The target is an AraC effector-binding domain-containing protein from Actinomycetota.

Target sequence: MSEYLIETRRVQPRSLLCKVVICTEEERPRAVQEAIAEVAAYLEEYRVEPFGPAVAIYHSTIAGLMELEVGFPLEYVFPGRGRLRESELPSGAVAWTCHVGPHENLQEAYQAISLWALQTGHDLAGPPWDSYVSDPLQVRDVSRLVTEVYWPLR

Starting minibinder: DDDDLEELLRELSRAAGWFNRMMNFIAEQSDDDDDDDDGEDDDLAERLFENFVRYVVRRLERFFRRNQ

Here is the predicted structure of the unmutated complex.
């Protein structure tokens, strides 16, 4: 089991341009990658610079289907088009940790935060989100990928 | 209090600059012919303007709440 440093932090409200993704856990890596590409292409078309790495927000799981918002934070609200929507990142107090390695192992980070919350008496809220800090075009070794994980606290 | 007002004015100026650049870029994407593609860009420009107005209003409301 990987060791995780878990900290409490405060995050500011941030506009998000995103696509809603409905997928199974098995479909998630491809579905997230495709959504990121679609949002990135739209922003590039209008020369809108992202205000940070791509993110995936995990809203709910019903009957094995996950609902995600996948996209980019923005400094200013930019309108969506078609399946792309305006949204916001959650704000306020969060548990934060950093995952180094393949995205297939991200569940370990969420499990570590869950155990930490139980042991420290924190109440987890939702929705949690990933921030894909590494640029996949510059990081070819998946064991070196860096993903930040944020989980709102009550 | 003067520092808070100066910060507000800088923030609004940056936002207005960004908004103006985006509106100009969207206008350049349009052509002179009146077709469906032009309609999408007109709707986008209108929504962008509405979003900018909302941003300004919200920022002003935050400022006045802090300075009551």

All structures and outcomes here were computed by a prediction model, not measured in an assay.

## Mutant 1

Ala15Phe in the binder's first helix and Asn51Phe in its second gave a predicted loss against the starting design, which remained the template (the best design so far). Neither sequence could be placed reliably on the target, so no contact explained the loss.

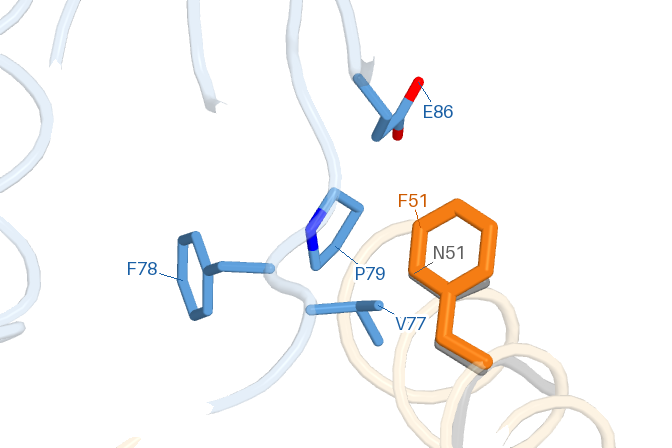
Asn51Phe, with the old side chain gray, the new one orange, and target Val77, Phe78, Pro79 and Glu86 blue. In every panel, a dashed line is a polar contact in that particular model; only those that persist from model to model count as bonds in the text.

## Mutant 2

Asp41Asn and Arg47Phe removed two charges from the binder's second helix, and predicted affinity was lower. With the binding mode still uncertain, the cause was unclear.

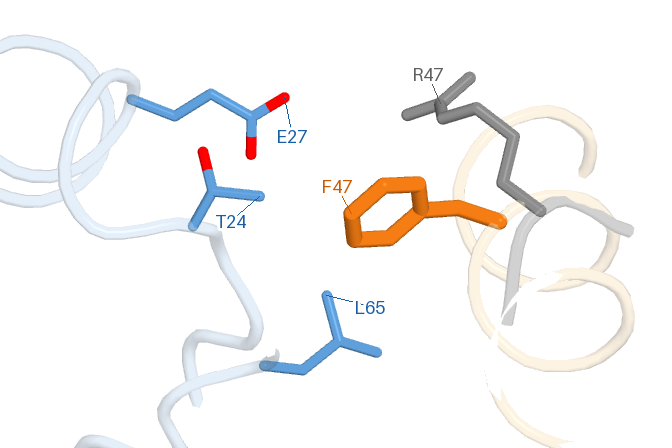
Arg47Phe near target Thr24, Glu27 and Leu65, with the template overlaid on the mutant.

## Mutant 3

Trp18Phe in helix 1 and Asp41Ser in helix 2 also produced a predicted loss. Both side chains became smaller, but there was no dependable interface against which to interpret that.

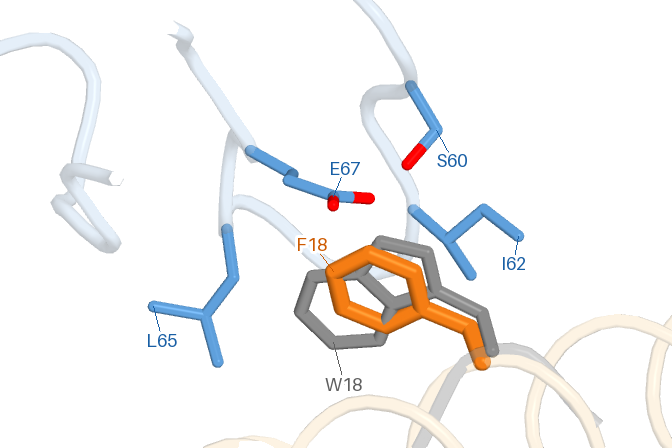
Trp18Phe near target Ser60, Ile62, Leu65 and Glu67, with the template overlaid on the mutant.

## Mutant 4

Arg14Gln and Leu48Gln, one in each helix, lowered predicted affinity. Neutral amides replaced a charge and a hydrophobic group, and the binder's placement stayed unresolved.

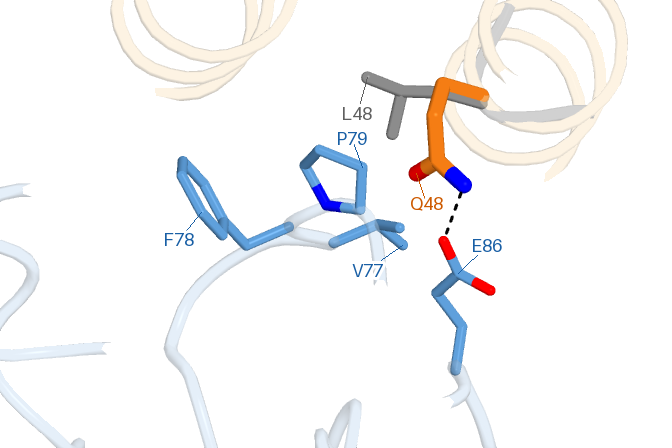
Leu48Gln near target Val77, Phe78 and Pro79, with the template overlaid on the mutant.

## Mutant 5

Arg14Lys and Phe25Tyr left predicted affinity about the same. These conservative helix 1 mutations did not settle how the binder docked, and neither was kept.

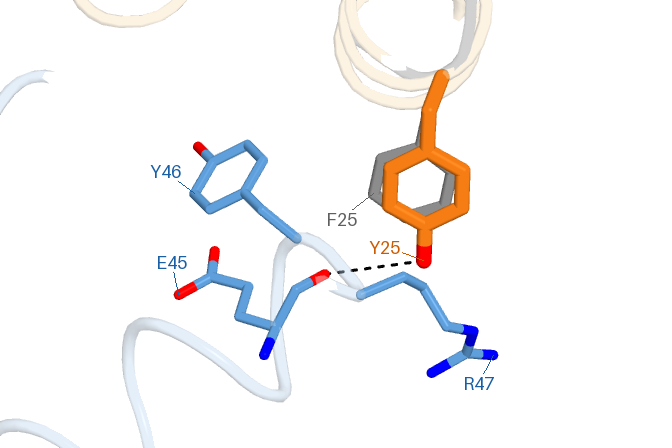
Phe25Tyr beside target Glu45, Tyr46 and Arg47.

## Mutant 6

With Glu40Trp and Leu48Tyr, predicted affinity fell. Two extra aromatic side chains on helix 2 still yielded no trustworthy contacts, and the starting design remained the template.

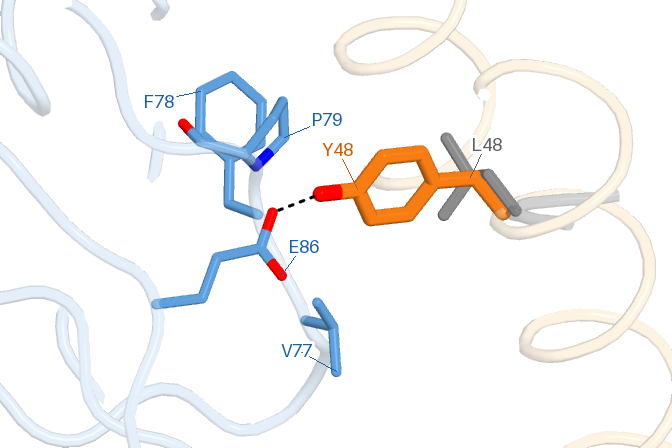
Leu48Tyr near target Val77, Phe78 and Pro79, with the template overlaid on the mutant.

## Mutant 7

Leu44Val and Asn51Val brought a large predicted gain, and this mutant became the template. For the first time, the binder had a well-defined position. Its Val44 lay against target Tyr46 and Phe78, while its Val51 met target Val77, Phe78 and Pro79.

The two positions sit two turns apart on the same face of helix 2. Compact nonpolar side chains probably let that face fit the target's hydrophobic patch, where burying an asparagine would be costly. Neither mutation was tested alone, so the credit belonged to the pair.

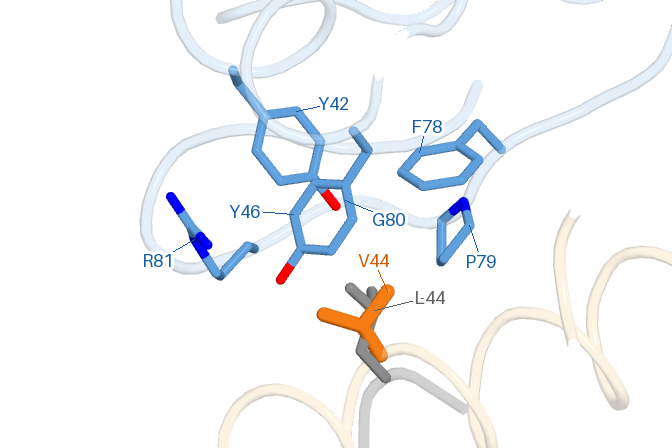
Leu44Val among target Tyr42, Tyr46, Phe78 and Pro79.

## Mutant 8

Phe25Thr, Val44Leu, Arg47Ile and Arg54Asn caused a large predicted loss, and the docking became uncertain again. In the template, binder Phe25 had rested on target Tyr46 and Arg47. The binder's own Arg47 had touched target Pro79 and hydrogen-bonded to the Gly80 backbone, and binder Arg54 had formed a salt bridge with target Glu86. With all of these altered, the return to leucine at 44 could not be blamed alone.

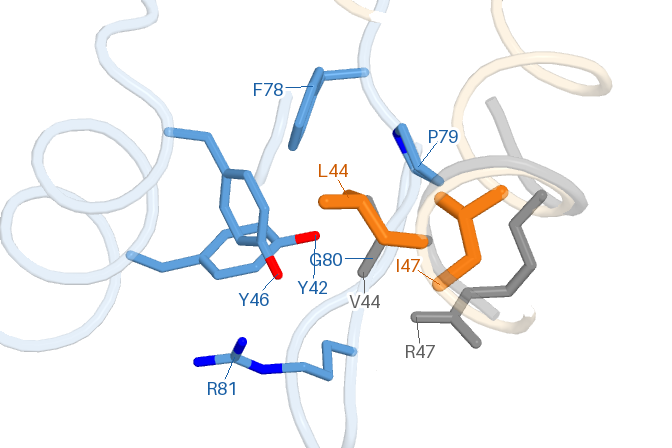
Val44Leu and Arg47Ile overlaid on the template's pose, near target Tyr46, Phe78, Pro79 and Gly80.

## Mutant 9

Phe25Tyr and Asp36Glu made no real difference to predicted affinity, so the template stood. Binder Tyr25 covered target Tyr46 and Arg47 just as phenylalanine had, suggesting that either ring served. Binder position 36 made no lasting contact with either acidic side chain.

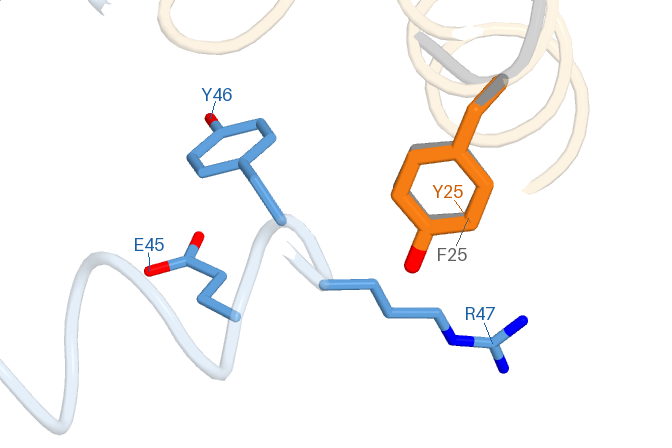
Phe25Tyr with target Glu45, Tyr46 and Arg47.

## Mutant 10

Ile26Met and Arg58Ser sent predicted affinity far lower. Binder Ile26 had leaned on target Tyr46, and binder Arg58 had lain against target Glu88 in a salt bridge. Serine cannot supply that charge, and methionine is more flexible than isoleucine. Either could have mattered, but the mutant had no reliable binding mode to inspect.

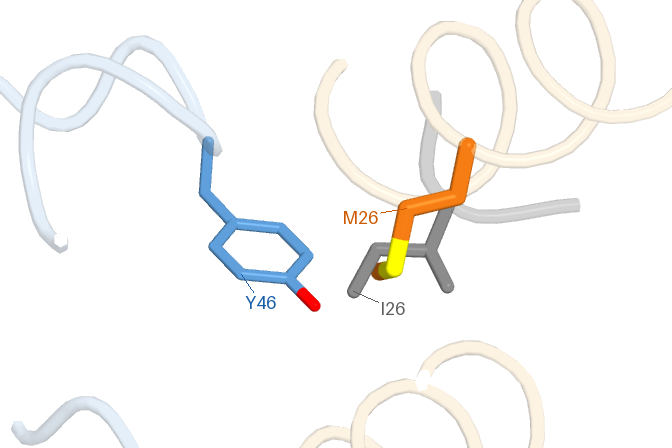
Ile26Met beside target Tyr46.

## Mutant 11

Ala15Val with Asp41Val resulted in a large predicted loss. Binder position 15 still touched target Tyr76, but position 41 gave up its hydrogen bond to target Tyr46 and made no persistent contact in its place. Losing that bond was a plausible cause, although extra bulk at 15 might also have contributed.

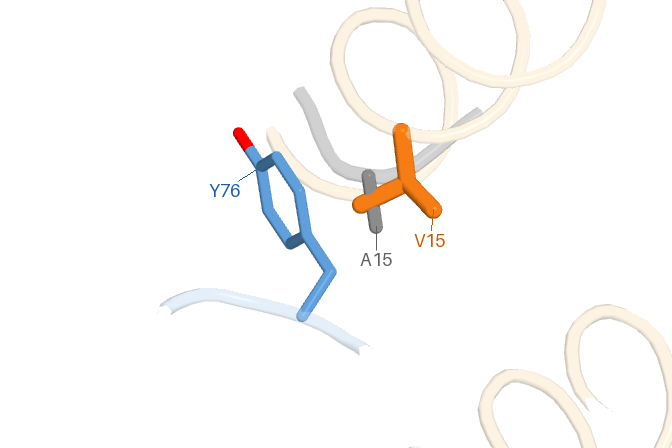
Ala15Val beside target Tyr76.

## Mutant 12

Phe25Tyr, Asp41His, Tyr55Trp and Val57Ala raised predicted affinity, and all four entered the template. Binder His41 preserved the hydrogen bond to target Tyr46 and added packing against it. Binder Trp55 stayed on target Tyr76 and Val77 while gaining a hydrogen bond to the Tyr76 backbone. Binder Tyr25 kept its packing and now bonded to the backbone of target Glu45.

Elsewhere on the binder, Phe52 newly reached target Val77, while position 57 stayed out of contact. Rings that both pack and hydrogen-bond seemed to suit this surface, though no single mutation could be credited, and Phe25Tyr had brought no gain in mutant 9.

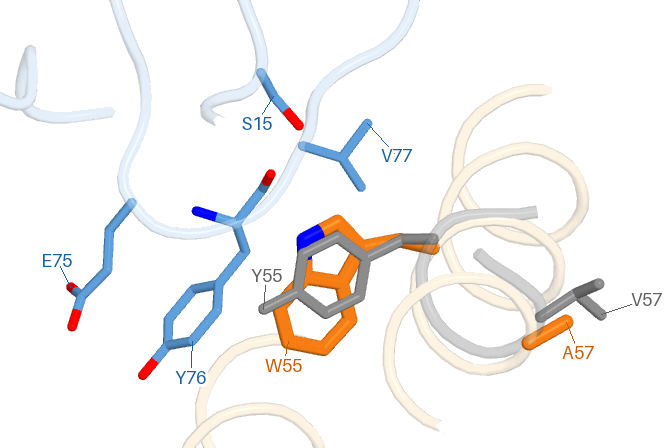
Tyr55Trp and Val57Ala with target Ser15, Glu75, Tyr76 and Val77.

## Mutant 13

After Ile26Asn, Val44Ile, Arg47Lys and Leu48Asn, predicted affinity was much lower and the binder's position was ill-defined. Binder Ile26 had contacted target Tyr46, and binder Leu48 had covered target Phe78 and Pro79. Polar asparagines were probably poor partners for those rings, though the milder changes at 44 and 47 could have added to the loss.

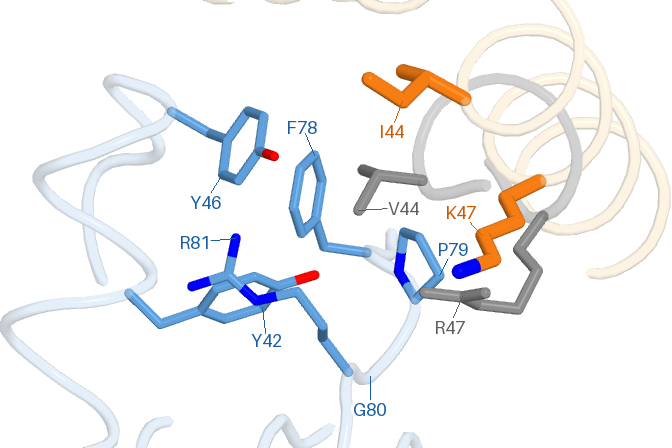
Val44Ile and Arg47Lys overlaid on the template's pose, near target Tyr46, Phe78, Pro79 and Gly80.

## Mutant 14

Trp18Asn and Leu48Tyr led to a predicted loss. Binder Trp18 had spanned target Tyr76 and Phe78, whereas asparagine reached only Tyr76. Binder Tyr48 retained leucine's contacts with target Phe78 and Pro79.

The effects spread to unchanged residues: binder Met22 lost target Val48 and Phe78, and binder Tyr25 lost its bond to target Glu45. Shrinking one side chain while enlarging another may have shifted how helix 1 sat.

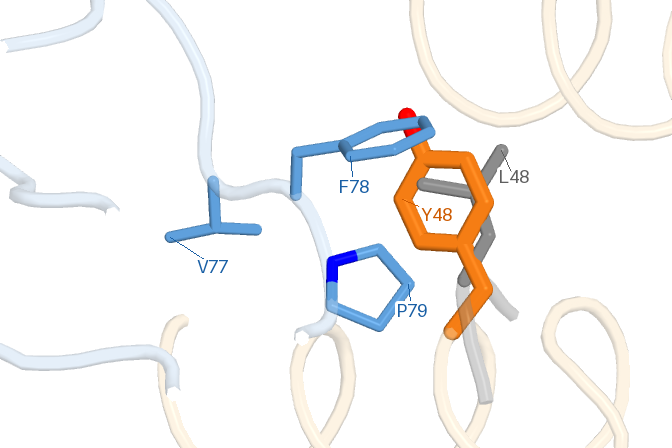
Leu48Tyr against target Val77, Phe78 and Pro79.

## Mutant 15

Gln29Leu and Arg47Ala delivered a predicted gain and were carried into the template. On helix 1, binder Leu29 reached target Tyr46, where glutamine had made no stable contact. Binder Ala47 still touched target Pro79 but lacked arginine's hydrogen bond to the Gly80 backbone. That bond was apparently dispensable here, perhaps outweighed by more nonpolar cover on target Tyr46.

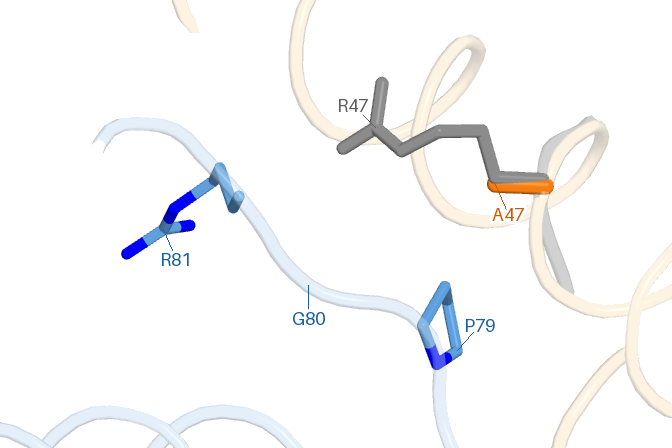
Arg47Ala next to target Pro79, Gly80 and Arg81.

## Mutant 16

Glu11Phe and Leu48Tyr sharply lowered predicted affinity, leaving no convincing docked arrangement. Binder Glu11, in helix 1, had made no consistent contact, while binder Leu48 had sat on target Phe78 and Pro79. Every mutant carrying Tyr48 had fared worse, which suggested the ring was too bulky, although it always came with another mutation.

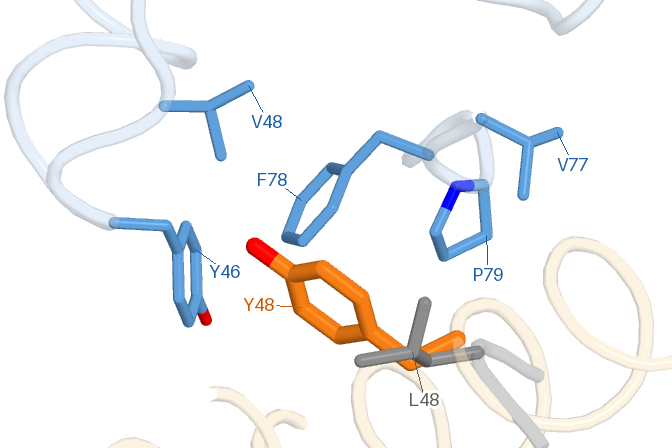
Leu48Tyr overlaid on the template's pose, near target Tyr46, Val77, Phe78 and Pro79.

## Mutant 17

Glu40Trp, His41Leu, Leu48Met and Arg58Asn produced a large predicted loss. In the template, binder Glu40 had formed a salt bridge with target Arg81, binder His41 had hydrogen-bonded to target Tyr46, and binder Arg58 had by then paired with target Glu86. The replacements lacked the chemistry for those links, and the leucine over target Phe78 changed too. The mutant could not be placed with confidence, so these possible causes stayed entangled.

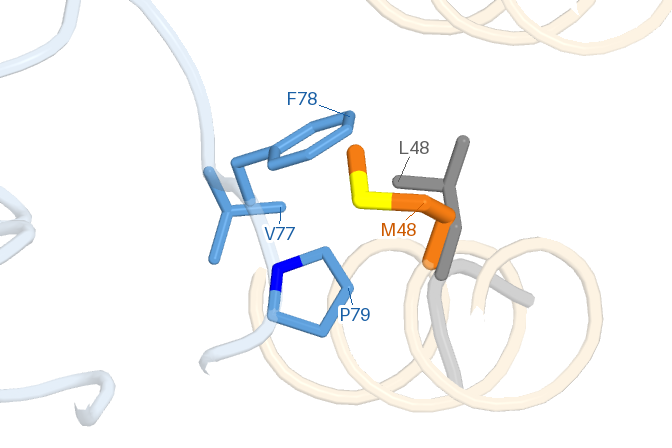
Leu48Met overlaid on the template's pose, near target Val77, Phe78 and Pro79.

## Mutant 18

With Glu11Phe and Met22Leu, predicted affinity dropped steeply and the docking was again unreliable. Binder Met22 had reached from helix 1 to target Tyr46, Val48 and Phe78, a fit that branched leucine might not reproduce. However, Glu11Phe was also present in mutant 16 and could have contributed to both losses.

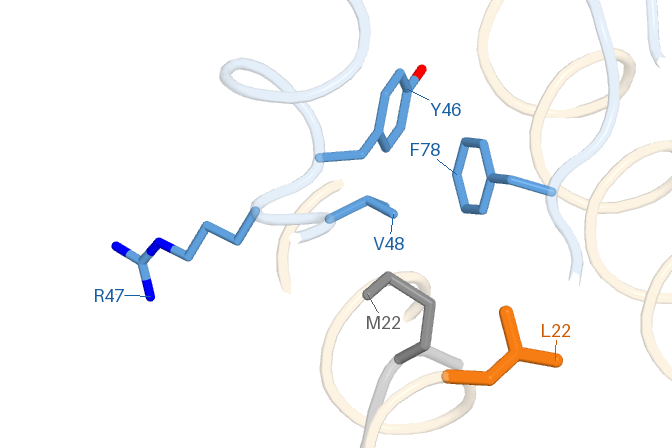
Met22Leu overlaid on the template's pose, near target Tyr46, Arg47, Val48 and Phe78.

## What the predictions favored

The best design was mutant 15, with far higher predicted affinity than the start and a confidently modelled interface. It carried Phe25Tyr, Gln29Leu, Asp41His, Leu44Val, Arg47Ala, Asn51Val, Tyr55Trp and Val57Ala.

Final sequence: DDDDLEELLRELSRAAGWFNRMMNYIAELSDDDDDDDDGEHDDVAEALFEVFVRWVARRLERFFRRNQ

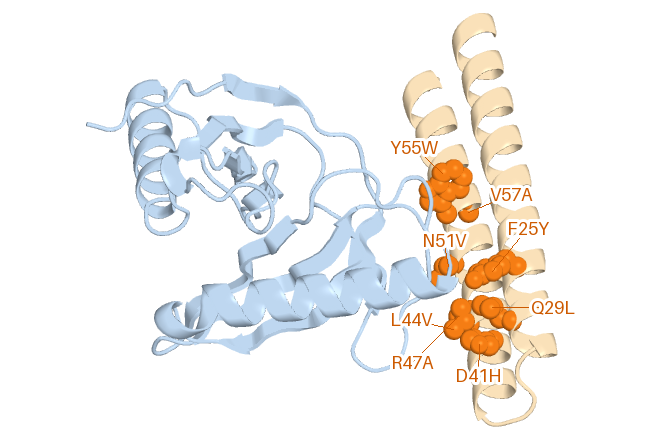
The final complex, with the target pale blue, the binder pale orange and side chains that differ from the start as orange spheres.

The predictions favored a closely fitted hydrophobic face over target Tyr46 and the loop from Tyr76 to Pro79. On binder helix 2, that meant modest aliphatic side chains: valines at 44 and 51 and leucine at 48, with alanine sufficient at 47. Helix 1 completed the face with Ala15, Trp18, Met22, Ile26 and Leu29.

Around this core, the favored binder had rings able to pack and hydrogen-bond at 25, 41 and 55. It also matched charges, with Glu40 facing target Arg81 and arginines at 54 and 58 facing target Glu86.

Because mutations always came in groups, the warnings were tentative. The predictions argued against small polar residues at binder positions 18, 25 and 26, replacing Leu48 or Met22, enlarging Val44, putting an aliphatic residue at 41 or phenylalanine at 11, and removing the salt bridges.